Nanobody variants against the gene 61 protein of a Mycobacterium phage

Target, gene 61 protein: MRRVLITGSRVWKDRTTVWDALADELHRSPYGLVVVHGGARGADDIADRWAWGMRQEGFNVTPELHRADWEWHGKKAGVLRNIEMVRAGADVCLAFPLGRSVGTRHCMREAQKAGIPVINFGDKP

Starting binder, a 115-residue nanobody (VHH): QLQLVESGGGLVQAGGSMRLSCAASRNVPIFYMGWHRQAPGKQRELVAKIVYKFIAYADSVKGRFTISRDNTKNTVYLQMNSLKVEDTAVYYCAARELGETERYWGQGTQVTVSS

Structure prediction before any mutation:
Amino acid sequence: MRRVLITGSRVWKDRTTVWDALADELHRSPYGLVVVHGGARGADDIADRWAWGMRQEGFNVTPELHRADWEWHGKKAGVLRNIEMVRAGADVCLAFPLGRSVGTRHCMREAQKAGIPVINFGDKP
Amino acid sequence: QLQLVESGGGLVQAGGSMRLSCAASRNVPIFYMGWHRQAPGKQRELVAKIVYKFIAYADSVKGRFTISRDNTKNTVYLQMNSLKVEDTAVYYCAARELGETERYWGQGTQVTVSS
């Protein structure tokens, strides 16, 4: 199954951009799609809702959630979660940064270092 | 709040064609639009659906029926060709918005295929 890593702003609002990007990936995947995300608000939530909606209608789409452990790791939790998601592997990273989006850009750099292609749908550096 | 209006049903001879239409009352992004049917004494079954740019058909209608959508009118169509007596049923339009758990249903339109 094709694995798609989602990272993006917690204030991302444009559902159509996220959904179109995911639909394009599903069109390219004859065996279905795993939507890997961190469970944040914004882009992650939009992607998660799309994945569940497609799954409810019988499509082979599976959300895969990787939450940060803020209680155990404190302020490092987001960075560690991003490293964990990249280590889990993905065929492509779809990125939705707005402004500085420090966490999103960290995940993009980790994906690039791991050889995962990154497609940026949001603000440029 | 979302209302669905079907049209196009009626009587047709086996081997014939018929086109059903379903218009939604609001021009908003609809995650799901589709057609279901219910024959007398049977459960309602899926015929065809459009789920966010993806189309699916029941096996019994593949190659004979075509679902399409007019993006400018928020309207879905069902073109039914090579009709068989077993296609006789009440045809219901259905729609669902993202984040909703239940579908909105039209009142249905009768399709009768005579031999």

The site comprised two helical stretches of the target, R15 to H27 and R49 to E57, plus loop residues G58 and F59. It offered nonpolar surface at W19, A23, L26, W50, M54 and F59, alongside charges at R15, D20, R49 and E57. Numbering is sequential along each chain and follows no antibody scheme.

All structures and shifts in binding were computed, and none was measured. Each candidate was made from the best design so far, called the template.

1. For the F31->P/R96->V/L98->I variant, predicted affinity stayed about level with the template, which was kept. P31 lost the phenylalanine's contact with target G53 and M54, and V96 gave up a hydrogen bond to target Q56 and a salt bridge to target E57. The binder shifted, placing I98 against target W50, G53 and M54. New contacts may have offset the losses, but the three effects could not be separated.

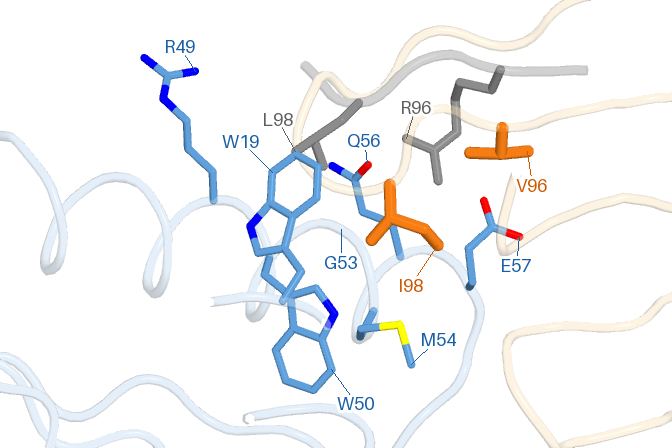
L98->I and R96->V near target W19, W50, M54 and E57, with old side chains gray, new ones orange and target residues blue. In every panel, a dashed line is a polar contact in that particular model; only those that persist from model to model count as bonds in the text.

2. K49->H had a predicted outcome of essentially unchanged affinity. This CDR2 lysine had formed a salt bridge and a backbone hydrogen bond with target E57, whereas histidine made no lasting contact. The lysine seemed dispensable here, perhaps because binder R96 and R103 also paired with that glutamate.

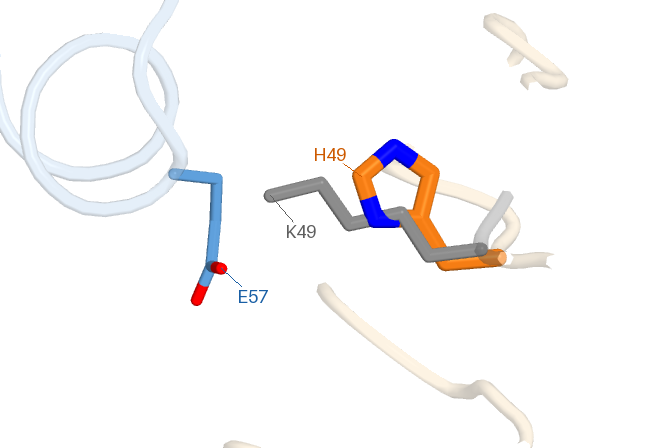
K49->H beside target E57.

3. F31->I/R96->S/L98->E was evaluated for binding, and the computed call was unfavorable. I31 kept target G53 but lost M54, and S96 no longer reached target Q56 or E57. E98 gained a salt bridge to target R15, which apparently did not make up for the combined losses.

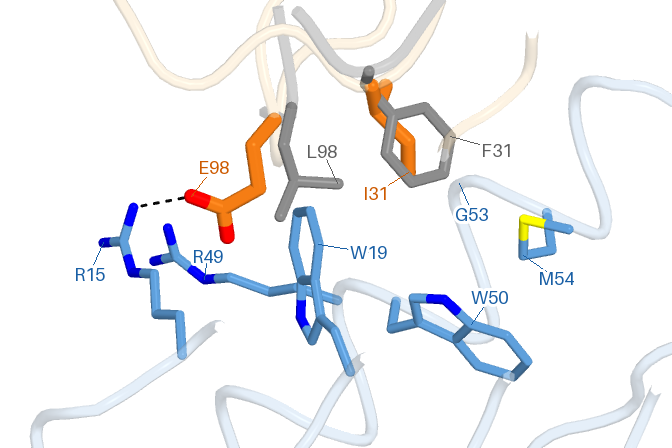
L98->E and F31->I with target R15, W19, G53 and M54.

4. The binder bearing F54->S was predicted to engage the target about as tightly as the template. The CDR2 ring had covered target A23, L26, H27, M54 and F59. Serine still touched target F59 and hydrogen-bonded to target H27, as did the backbone of binder K53, so polar bonds may have replaced the lost burial. The template kept F54.

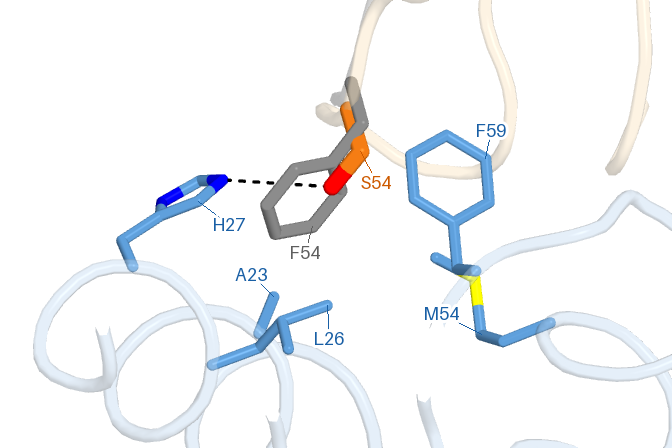
F54->S among target A23, L26, H27, M54 and F59.

5. With T101->L, the binder was expected to bind less strongly. This CDR3 threonine had only grazed target Q56, and leucine found no stable partner. The contacts did not explain the decline.

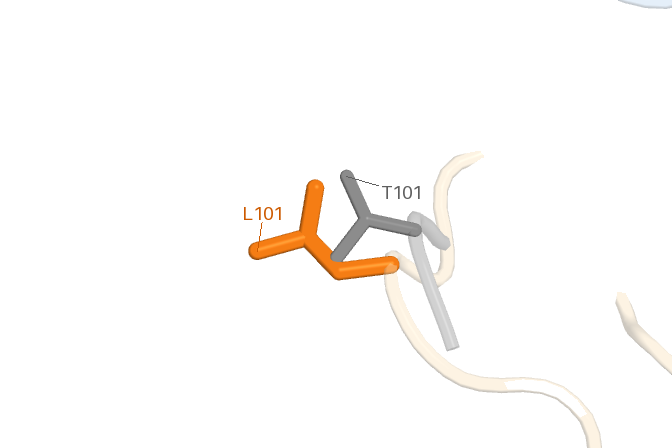
T101->L, with no target residue near enough to draw.

6. Next to the template, the V51->H/F54->L/R103->K candidate was predicted to bind worse. V51 had rested against target M54, E57 and F59, but the larger, more polar histidine met target W19 instead. L54 retained the ring's partners, while K103 lost the arginine's salt bridge to target E57. The binder moved, and its Y52 and K53 lost their bonds to target D20. No single change could be blamed.

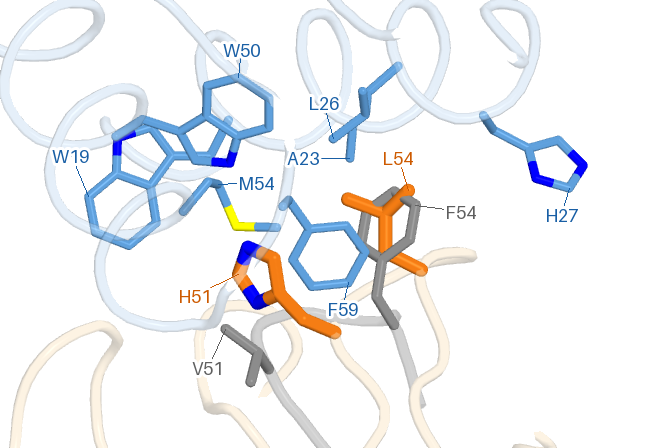
F54->L and V51->H with target W19, A23, H27, M54 and F59.

7. For the L98->V variant, modelled affinity held roughly steady, and the template was unchanged. The shorter CDR3 side chain stayed on target W19 and exchanged target R49 for R15. Either aliphatic residue appeared adequate against the tryptophan.

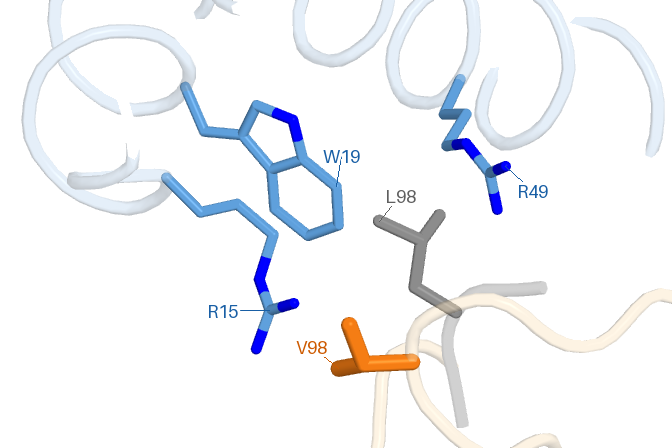
L98->V beside target R15, W19 and R49.

8. Y32->F/A56->K/L98->I gave a predicted gain of affinity and became the template. In CDR1, Y32 had touched only target E57, whereas F32 also reached G53, M54 and F59. In CDR2, where alanine had made no lasting contact, K56 lay along target G58 and F59 and hydrogen-bonded to the G58 backbone. I98 kept target W19 and traded R49 for W50. Broader coverage plausibly helped, though the credit belonged to the set.

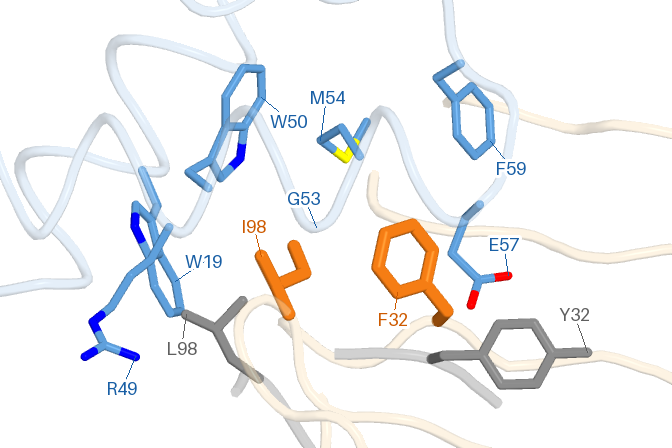
L98->I and Y32->F with target W19, W50, M54, E57 and F59.

9. G99->D was assessed, and the predicted effect on binding was favorable. The CDR3 glycine had only brushed target R49 and G53. Aspartate formed a salt bridge with target R15 and lay against W19 and R49, suggesting that an acid suited this arginine-flanked patch. D99 was carried forward.

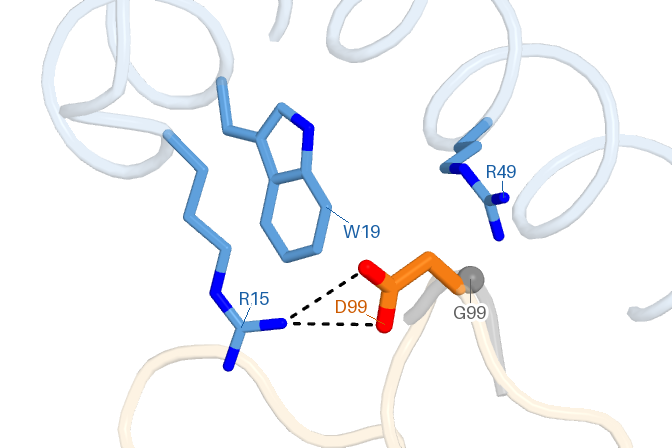
G99->D with target R15, W19 and R49.

10. Carrying E97->M, the modelled binder held the target less tightly than the template did. E97 in CDR3 had also formed a salt bridge with target R15, and neutral methionine made no sustained contact. Losing the charge pair was the likely cost, although CDR1 contacts rearranged too.

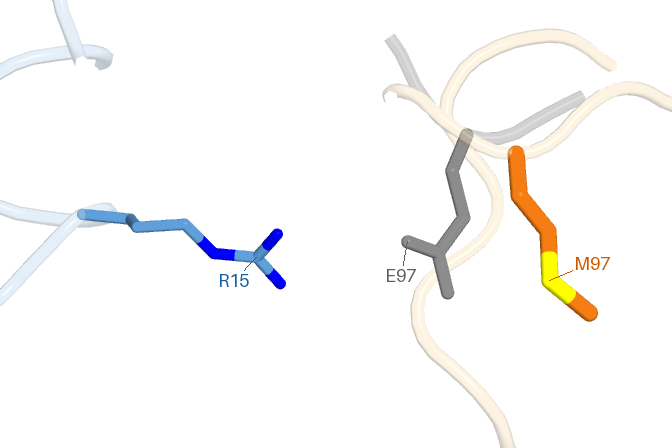
E97->M beside target R15.

11. Changed by R96->I, the binder was expected to bind more weakly. The CDR3 arginine had hydrogen-bonded to the backbone of target G53 and paired with E57. Isoleucine, whose side chain can do neither, scarcely reached that glutamate, and the binder shifted. The lost polar bonds probably went uncompensated in this setting.

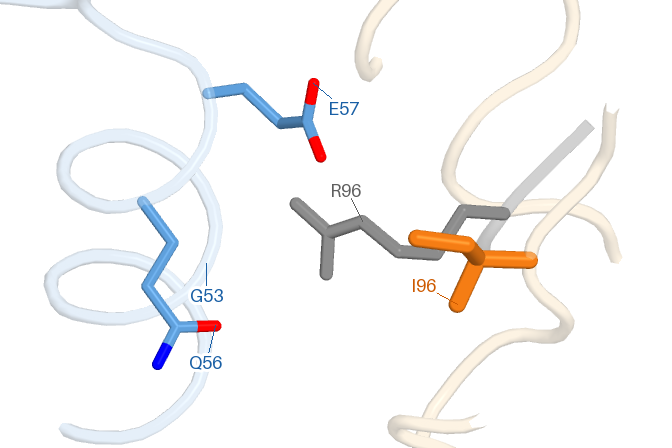
R96->I near target G53, Q56 and E57.

12. Compared with the template, the F32->I variant bound worse in the prediction. The ring had spanned target G53, M54, E57 and F59, while isoleucine reached only E57. Binder I30 also left target W19. A branched aliphatic side chain seemed a poor substitute for the ring.

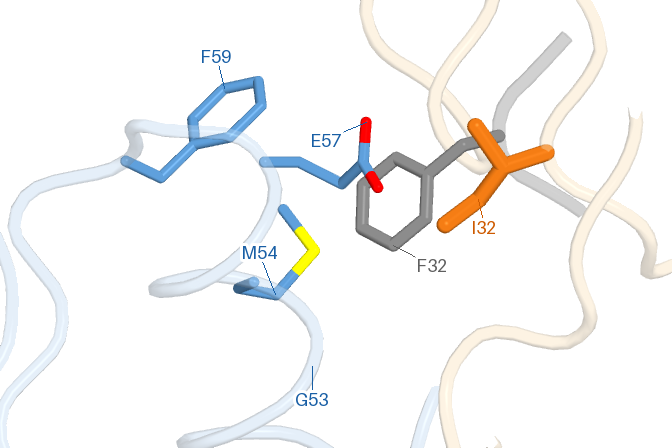
F32->I with target G53, M54, E57 and F59.

13. For the F32->Y variant, predicted affinity stayed about level, and F32 remained. Tyrosine also touched only target E57, but neighboring binder F31 took up target W19, G53 and M54. Read with candidate 12, this suggested that an aromatic ring at 32 mattered more than its particular contacts.

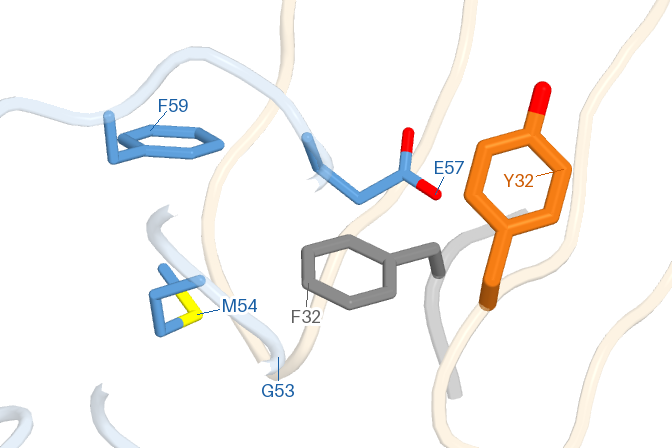
F32->Y with target G53, M54, E57 and F59.

14. For R96->Y, the predicted outcome was higher affinity, and this candidate became the template. Tyrosine replaced the salt bridge to target E57 with a hydrogen bond and close packing, giving up the bond to target G53. Binder F31 took over target G53 and M54 from F32. Position 96 apparently needed no positive charge when a ring and a hydrogen-bond donor could meet the glutamate.

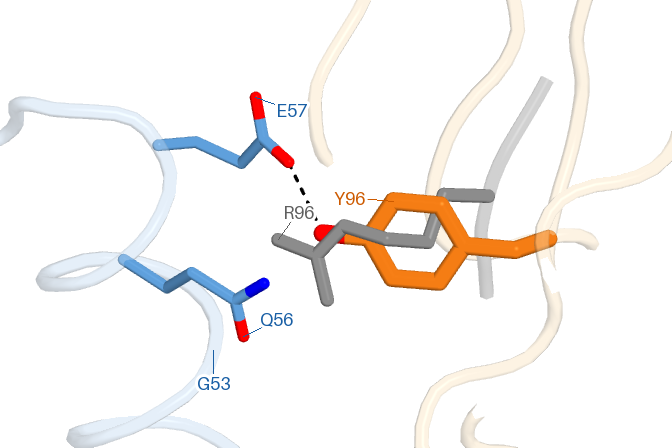
R96->Y near target G53, Q56 and E57.

15. E97->M was evaluated on the new template, and the computed call was unfavorable. The salt bridge to target R15 vanished again, and binder I98 lost target W50. The same result in two backgrounds supported a role for the acid, even with D99 nearby.

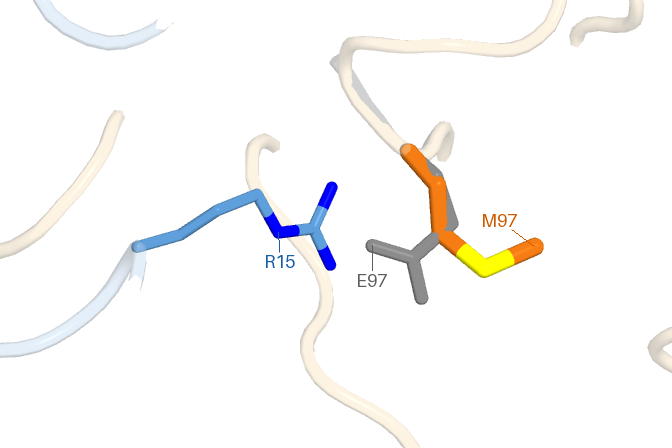
E97->M next to target R15.

16. The binder bearing F32->Y/K56->L/Y96->R was predicted to engage less tightly than the template. Y32 kept target E57, L56 kept target F59, and R96 bonded to target Q56 and E57 in place of the tyrosine's contacts. Elsewhere, binder E97 and D99 both lost their salt bridges to target R15, so part of the cost may have been indirect.

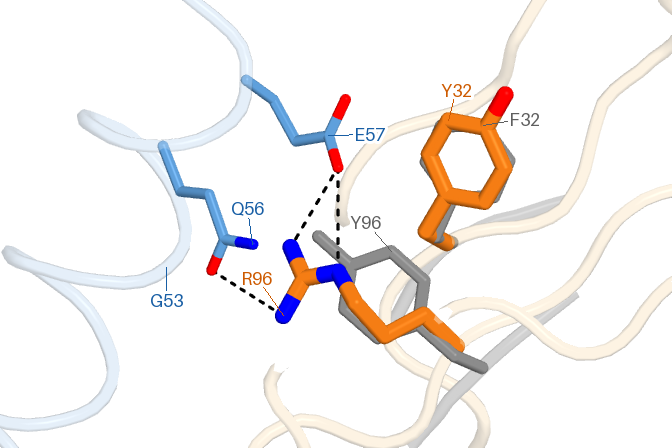
Y96->R and F32->Y with target G53, Q56 and E57.

17. With I30->F, the binder was expected to bind about as strongly, and the change was not kept. I30 in CDR1 had no persistent contact in this template, whereas phenylalanine reached target T16 and W19. Target G53 and M54 passed from binder F31 to F32, and binder V51 lost target E57. The rearrangement may have cancelled any benefit.

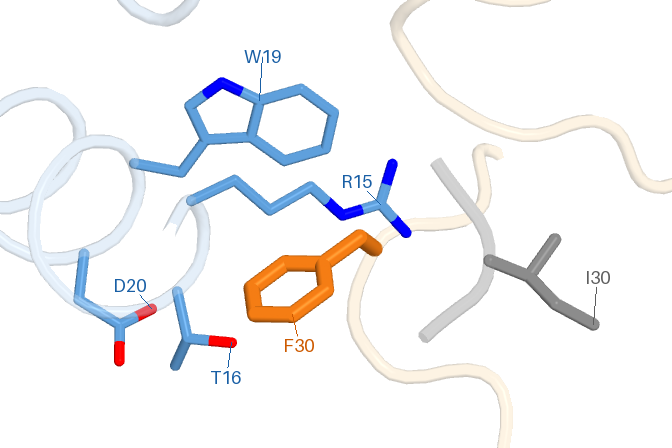
I30->F near target R15, T16, W19 and D20.

18. Next to the template, the K56->I variant was predicted to bind far worse. Both side chains touched target F59, so the local contact did not explain the drop. However, binder K49 and Y96 lost their hydrogen bonds to target E57, and Y96 its packing there. The branched, uncharged residue may have disturbed the arrangement around that glutamate.

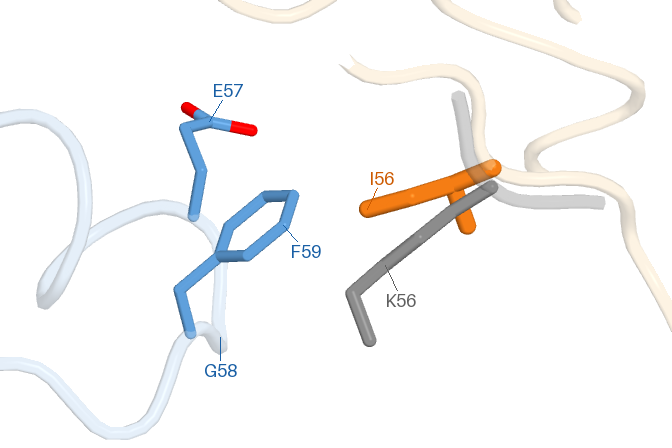
K56->I beside target E57, G58 and F59.

The best design overall was candidate 14, carrying Y32->F/A56->K/R96->Y/L98->I/G99->D. It was predicted to bind far better than the start, and its interface was modelled with confidence.

Final sequence: QLQLVESGGGLVQAGGSMRLSCAASRNVPIFFMGWHRQAPGKQRELVAKIVYKFIKYADSVKGRFTISRDNTKNTVYLQMNSLKVEDTAVYYCAAYEIDETERYWGQGTQVTVSS

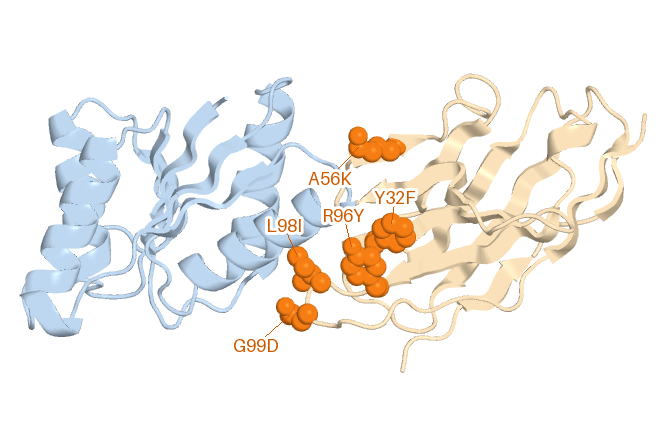
The whole final complex, with the target pale blue, the binder pale orange and side chains that differ from the start as orange spheres.

Against this target, the predictions favored a CDR3 with acids at 97 and 99 facing target R15, and between them an aliphatic residue against target W19. They preferred tyrosine at 96 for target E57, an aromatic ring at 32 beside that same glutamate, and lysine at 56 along target F59. In CDR2, V51 and F54 covered the nonpolar patch around target M54 and F59, while Y52 and K53 bonded to target D20. Of those four, only F54 was varied alone, and it tolerated serine.

The predictions argued most strongly against isoleucine at binder position 56, and also against isoleucine at 32 or 96, methionine at 97 and leucine at 101. Extra nonpolar contact at 30 brought no clear predicted gain. Overall, they favored covering the target's nonpolar surface while keeping polar partners for its R15 and E57.